# Designing a minibinder against a bacteriocin immunity protein

The target is a bacteriocin immunity protein from Gammaproteobacteria.

Target sequence: MSRDELIKLILKIQRNEGTEEEADADIELLVNSVLDPEAVDYIFQHEWTAEFIADKIISYAPIVL

Starting binder sequence: QELSESAEIEELYNILVQSYERYKRLAEKYGLKGDSSFEKLAEYFERIVERAKNYSPEEAAKILKGVIRYFRYKIRLLKKLIQ

Co-folded model of the target and the binder:
Amino acid sequence: MSRDELIKLILKIQRNEGTEEEADADIELLVNSVLDPEAVDYIFQHEWTAEFIADKIISYAPIVL
Amino acid sequence: QELSESAEIEELYNILVQSYERYKRLAEKYGLKGDSSFEKLAEYFERIVERAKNYSPEEAAKILKGVIRYFRYKIRLLKKLIQ
């Protein structure tokens, strides 16, 4: 998923403009498209811009053992 | 009209409280009550309820609908972790 596609998806979730089913699908798409397990939490628990959230998700480094 | 909007807000608030209480019961049942993620969610609930009081009924309804969806996601996530 490109940075621009991620920003658009985050904005869509932040705006909460679709049907209930569409909104649930958008959240699942985000979860299935990114590695950061806190991605959805960034959207709801903070007043961050979609761009900041996207960059935070992209910079997420999973623990390598 | 205003009464109708107030009734919608009250219904959404009740749904939100029920969703939050369901999450709490699941978290307690599976020993997650002391987790920092649980405490952050509890603080968020209190903050967002207070924040919604400061908006017009239309804006408050929009906020509450989004928060209900977020708690529904958290419940789904918790159920997956339990399995």
């Amino acid at each position: 998923m490109s940075r621009d596609e991620l920003i658009k998806l985050i904005l869509k979730i932040q705006r909460n403009e679709g049907t209930e089913e569409e909104a649930d699908a958008d959240i699942e798409l985000l979860v299935n498209s990114v590695l950061d397990p806190e991605a959805v939490d960034y959207i709801f628990q903070h007043e961050w811009t979609a761009e900041f959230i996207a960059d935070k998700i992209i910079s997420y480094a999973p623990i390598v053992l | 009209q205003e009464l109708s909007e107030s009734a919608e807000i009250e219904e959404l608030y009740n749904i939100l409280v029920q969703s939050y209480e369901r999450y709490k019961r699941l978290a307690e049942k599976y020993g997650l009550k002391g987790d920092s993620s649980f405490e952050k969610l509890a603080e968020y609930f209190e903050r967002i309820v207070e924040r919604a009081k400061n908006y017009s009924p239309e804006e408050a309804a929009k906020i509450l609908k989004g928060v209900i969806r977020y708690f529904r996601y958290k419940i789904r996530l918790l159920k997956k972790l339990i399995q």

All structures and effects on binding described here are computer predictions, not measurements.

Candidate 1. Swapping the binder's Asn14 to Gly is predicted to leave binding about the same. Neither residue makes a lasting contact with the target from this spot on the first helix. The starting design remains the running best.

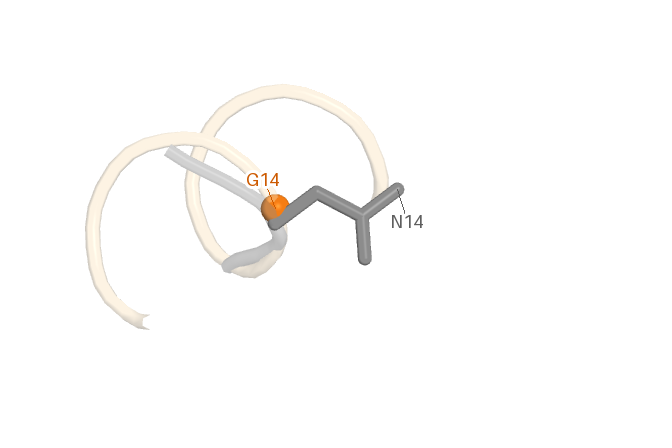
Asn14 to Gly, with no target residue near enough to draw; close-ups show old side chains in gray, new ones in orange and target residues in blue. Throughout, dashed lines are the polar contacts of just the one model drawn; the description keeps to bonds found in a majority of the models.

Candidate 2. Together, Lys62 to Arg, Arg69 to Lys and Arg72 to Gln, all on the third helix, are predicted to boost binding. Lys62 only grazed the target's Arg15 and Asn16, whereas Arg62 rests against both and Glu17, hydrogen-bonding to Arg15's backbone and to Asn16. Lys69 leaves the target's Asn16 and Ala23 to take over the salt bridges with Glu20 and Asp24 that Arg72 held, and Gln72 has no steady partner. The acidic pair thus keeps a positive neighbor while position 62 gains contacts, though no single swap can be credited. All three carry forward.

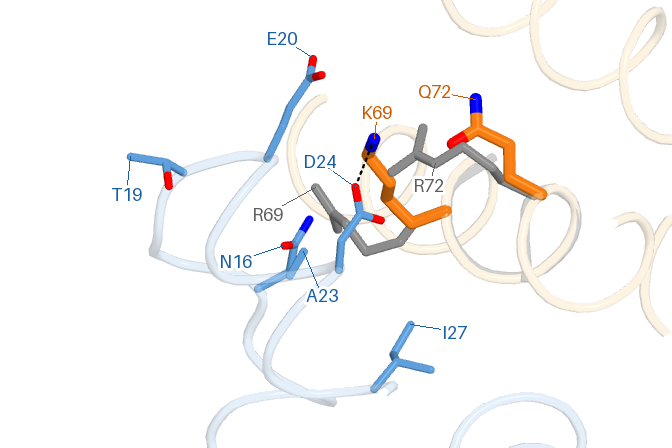
Arg69 to Lys and Arg72 to Gln, near the target's Asn16, Glu20, Ala23 and Asp24.

Candidate 3. Tyr44 to Leu with Lys65 to Thr is predicted to diminish binding sharply, leaving no reliable placement on the target. Tyr44, on the second helix, lay against the target's Phe44 and Gln45 and hydrogen-bonded to the Phe44 backbone, while Lys65 only brushed Asn16. Losing the ring and hydroxyl is a plausible cause, but the swaps are not separated. Neither is kept.

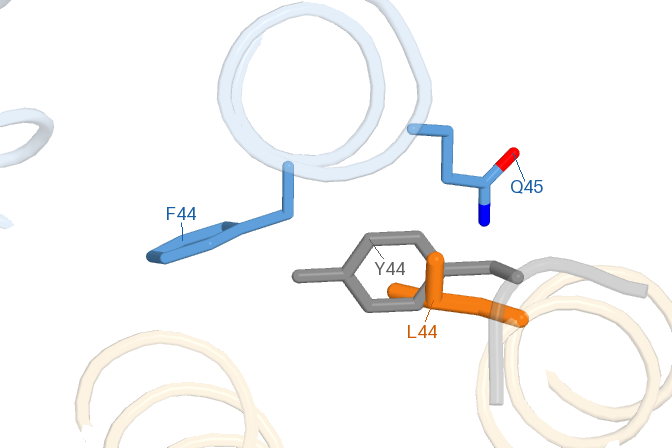
Tyr44 to Leu, beside the target's Phe44 and Gln45.

Candidate 4. Tyr70 to Gln, Lys74 to Gln and Arg76 to Glu are predicted to diminish binding greatly, and the complex becomes uncertain. Tyr70 covered the target's Val40, Asp41, Phe44 and Gln45, hydrogen-bonding to Asp41 and Gln45. Lys74 formed a salt bridge with Asp41, and Arg76 skimmed Asp24. Removing a ring and two positive charges while adding an acid probably suits this acidic surface poorly. The running best stands.

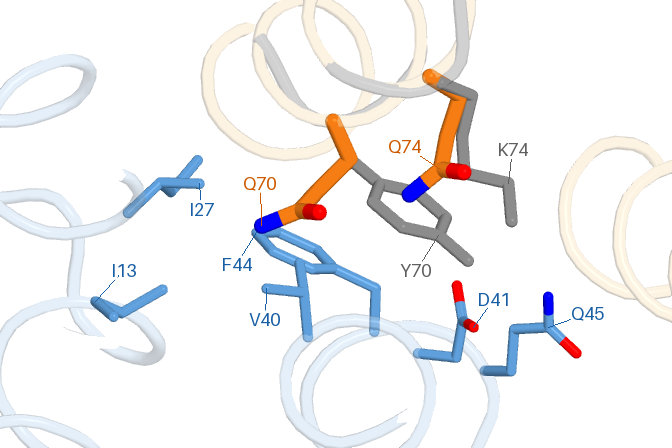
Tyr70 to Gln and Lys74 to Gln, overlaid on the earlier pose near the target's Val40, Asp41, Phe44 and Gln45.

Candidate 5. With Tyr44 to Phe, Tyr73 to Gln and Arg76 to Glu, the predicted effect is again to diminish binding severely, with no dependable pose. Phe44 lacks the hydroxyl for a side-chain hydrogen bond, polar Gln73 replaces a ring that covered the target's hydrophobic Ile27, Val31 and Val40, and Glu76 may repel its Asp24. Any could contribute, and all are dropped.

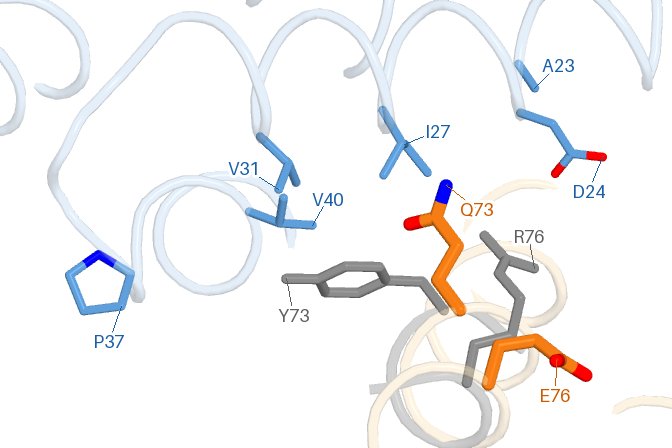
Tyr73 to Gln and Arg76 to Glu, overlaid on the earlier pose near the target's Asp24, Ile27, Val31 and Val40.

Candidate 6. Arg51 to His and Lys65 to Arg are predicted to diminish binding. Before and after, position 51 only grazes the target's Glu47 and position 65 its Asn16, so the contacts do not explain the loss. Histidine's mostly neutral side chain may attract Glu47 less. The pair is set aside.

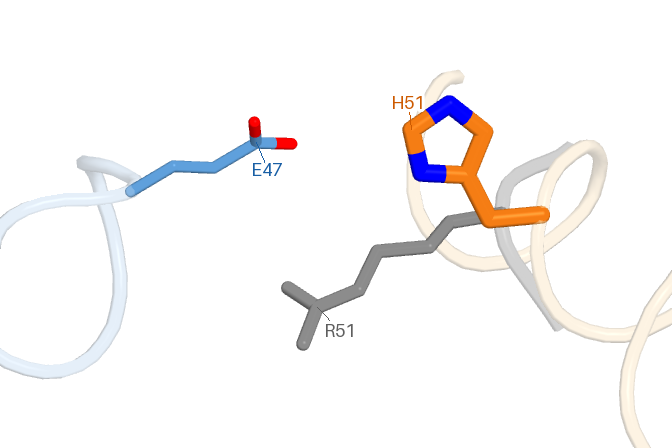
Arg51 to His, beside the target's Glu47.

Candidate 7. On its own, Arg76 to Phe is predicted to diminish binding steeply, and the binder has no trustworthy placement. Arg76 bridged to the target's Glu28 in the starting design but only skims Asp24 in the running best, too little contact to explain this. Its charge may matter near those acids, which would also fit both Glu76 candidates. Arg76 stays.

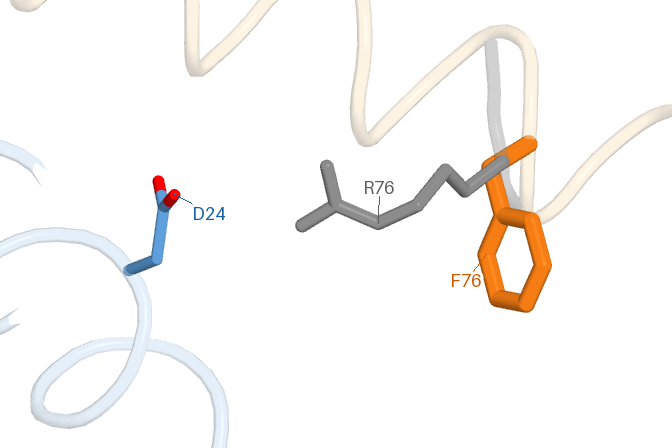
Arg76 to Phe, near the target's Asp24.

Candidate 8. The pairing of Tyr44 to Trp with Lys69 to Val is predicted to diminish binding. Trp44 preserves the tyrosine's contacts with the target's Phe44 and Gln45, including the hydrogen bond. Val69 touches Glu20, Ala23 and Asp24 but cannot form the lysine's salt bridges, making lost charge the likelier explanation. Neither swap is retained.

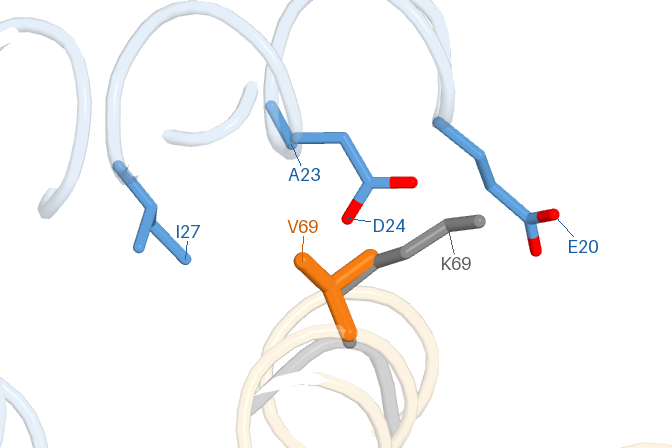
Lys69 to Val, with the target's Glu20, Ala23, Asp24 and Ile27.

Candidate 9. Glu39 to Ile, on the second helix, is predicted to boost binding. Neither residue steadily touches the target, and the binder's Arg62 even loses its contact with Glu17, so contacts offer no explanation. Shedding a negative charge may help against an acidic target. Ile39 joins the running best.

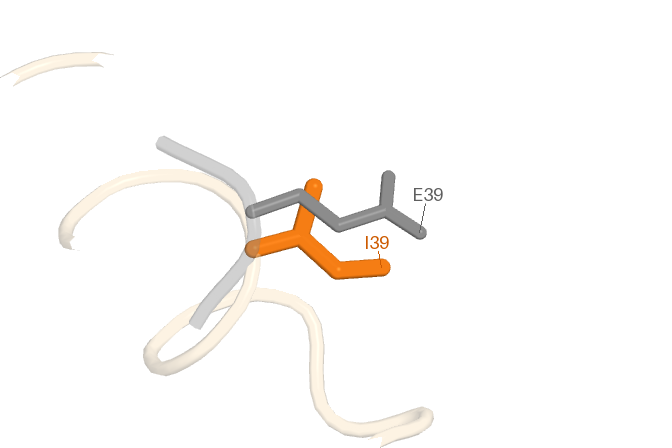
Glu39 to Ile, with no target residue close enough to draw.

Candidate 10. Combining Lys40 to Glu, Tyr44 to Ile and Arg51 to Ala is predicted to diminish binding markedly. None of the new residues holds a contact. Gone are Lys40's light touch on the target's Gln45, Tyr44's hold on Phe44 and Gln45, and the salt bridge Arg51 makes with Glu47 in the running best. The binder's Tyr70 also stops resting against Gln45. Its Arg47 picks up Glu47, apparently too little compensation, and the swaps are discarded.

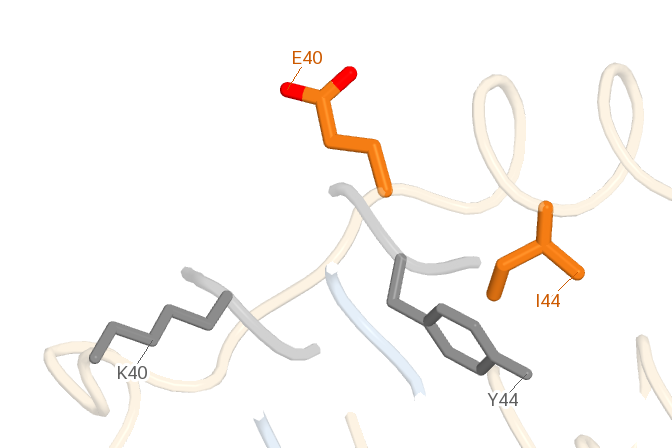
Tyr44 to Ile and Lys40 to Glu, with the old binder overlaid on the new pose and no target residue near enough to draw.

Candidate 11. Gly66 to Ile, Tyr70 to Phe and Tyr73 to Arg are predicted to diminish binding drastically, leaving the arrangement unresolved. Gly66 sat just within reach of the target's Asn16 and Phe44, where a branched side chain may not fit. Phe70 lacks the hydroxyl for bonding to Asp41 and Gln45, and Arg73 brings charge to the hydrophobic patch around Ile27. Their shares are unknown, and none is kept.

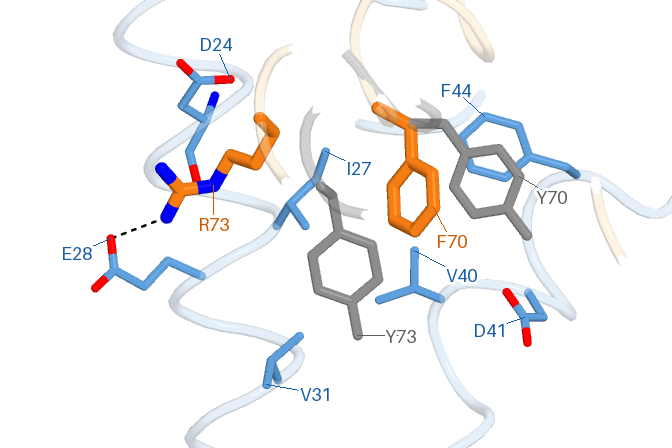
Tyr70 to Phe and Tyr73 to Arg, near the target's Ile27, Val31, Val40, Asp41 and Phe44.

Candidate 12. Tyr44 to Thr alone is predicted to diminish binding. The short threonine only brushes the target's Phe44 and Gln45 and loses the backbone hydrogen bond, while the binder's Tyr70 loses its packing against Gln45. New contacts from Lys40 to the target's Gln45 and from Arg47 to its Glu47 do not make up the difference. This isolated swap suggests that a large ring matters here, and Tyr44 stays.

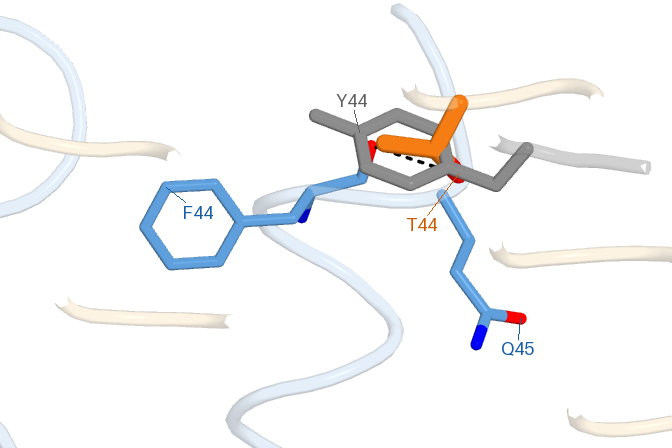
Tyr44 to Thr, beside the target's Phe44 and Gln45.

Candidate 13. For Lys40 to Thr with Gly66 to Tyr, the predicted effect is to diminish binding heavily, with no credible complex. Lys40 only grazed the target's Gln45, while tyrosine adds bulk where glycine lay near Asn16 and Phe44. Crowding would also fit the Ile66 candidate, but neither isolates that position. Both swaps are dropped.

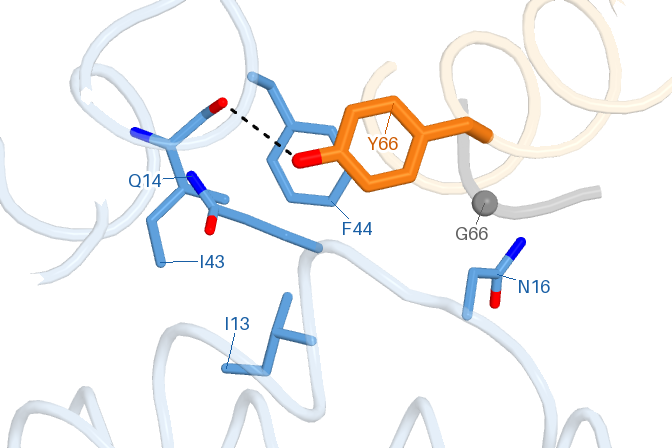
Gly66 to Tyr, near the target's Ile13, Asn16, Ile43 and Phe44.

Candidate 14. Arg62 to Asn and Lys69 to Arg are predicted to boost binding. Asn62 gives up the arginine's packing but still hydrogen-bonds to the target's Arg15 backbone and to Asn16. Arg69 keeps both salt bridges, to Glu20 and Asp24, and leans against Glu20 and Ala23. A compact amide and a broad guanidinium group may fit these polar partners better. Both enter the running best.

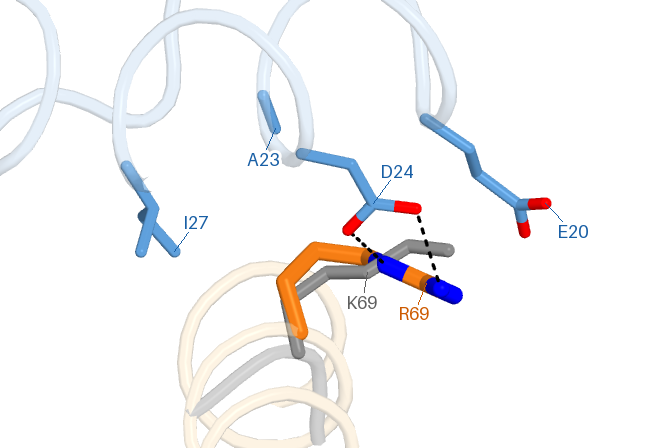
Lys69 to Arg, with the target's Glu20, Ala23, Asp24 and Ile27.

Candidate 15. Lys40 to Gln plus Arg69 to Lys is predicted to diminish binding substantially. Gln40 grazes the target's Gln45 just as lysine did, but carries no charge. Lys69 touches Glu20 and Asp24 yet bridges only to Asp24, and the binder's Asn62 loses its hydrogen bond to Asn16. Lys69 served in earlier running bests, so the cost may depend on its neighbors or on losing Lys40. The running best is unchanged.

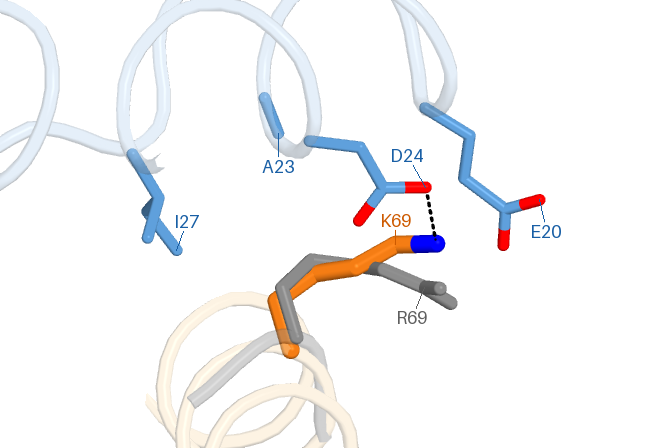
Arg69 to Lys, with the target's Glu20, Ala23, Asp24 and Ile27.

Candidate 16. Ile9 to Val and Arg51 to Lys are predicted to boost binding. Position 9, on the first helix, has no steady target contact either way, and Lys51 preserves the salt bridge to the target's Glu47. The contacts do not reveal why the pair helps. Both swaps are kept.

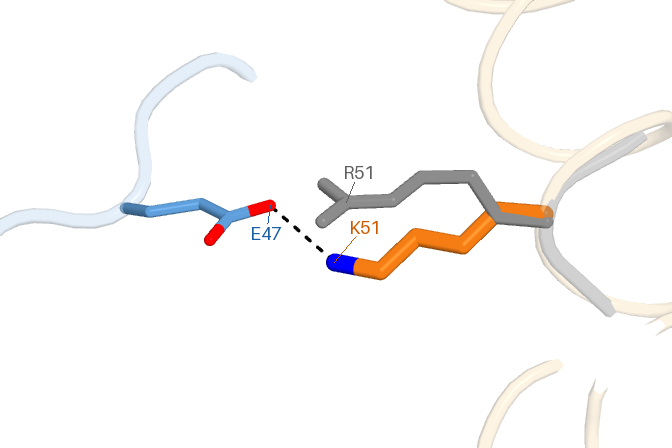
Arg51 to Lys, beside the target's Glu47.

Candidate 16 is the best design overall, with a confidently modelled interface and far better predicted binding than the start. It differs from the start at Val9, Ile39, Lys51, Asn62 and Gln72.

Final binder sequence: QELSESAEVEELYNILVQSYERYKRLAEKYGLKGDSSFIKLAEYFERIVEKAKNYSPEEAANILKGVIRYFQYKIRLLKKLIQ

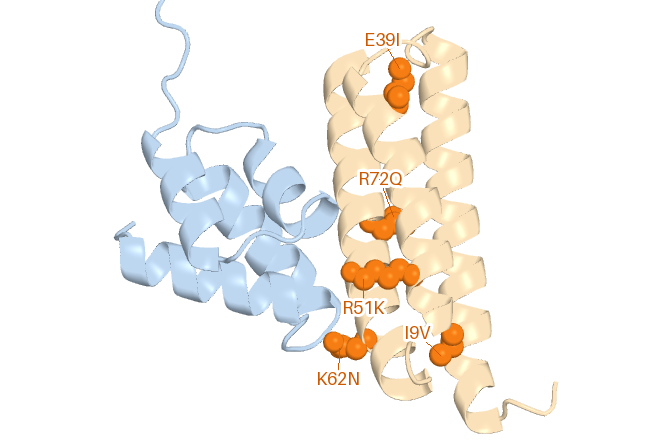
The whole final complex, with the target in pale blue, the binder in pale orange and side chains that differ from the start as orange spheres.

The predictions favor an aromatic center surrounded by positive and polar side chains. The binder's Tyr44 covers the target's Phe44 and Gln45, Tyr70 covers Val40, Asp41, Phe44 and Gln45 while hydrogen-bonding to Asp41 and Gln45, and Tyr73 covers Ile27, Val31 and Val40. Of these three, only position 44 was changed alone. Around them, the binder's Lys51, Arg69 and Lys74 pair with the target's Glu47, Asp24 and Asp41, respectively. Its Asn62 hydrogen-bonds to Asn16 and the Arg15 backbone, and its Arg47 to the Gln45 backbone.

The predictions also favor keeping Arg76 despite its slight contact and, on evidence from combined swaps only, Lys40 and a tiny residue at position 66. They argue against shrinking the tyrosines, putting polar or charged groups on the hydrophobic patch, and removing positive charge or adding acids beside the target's carboxylates.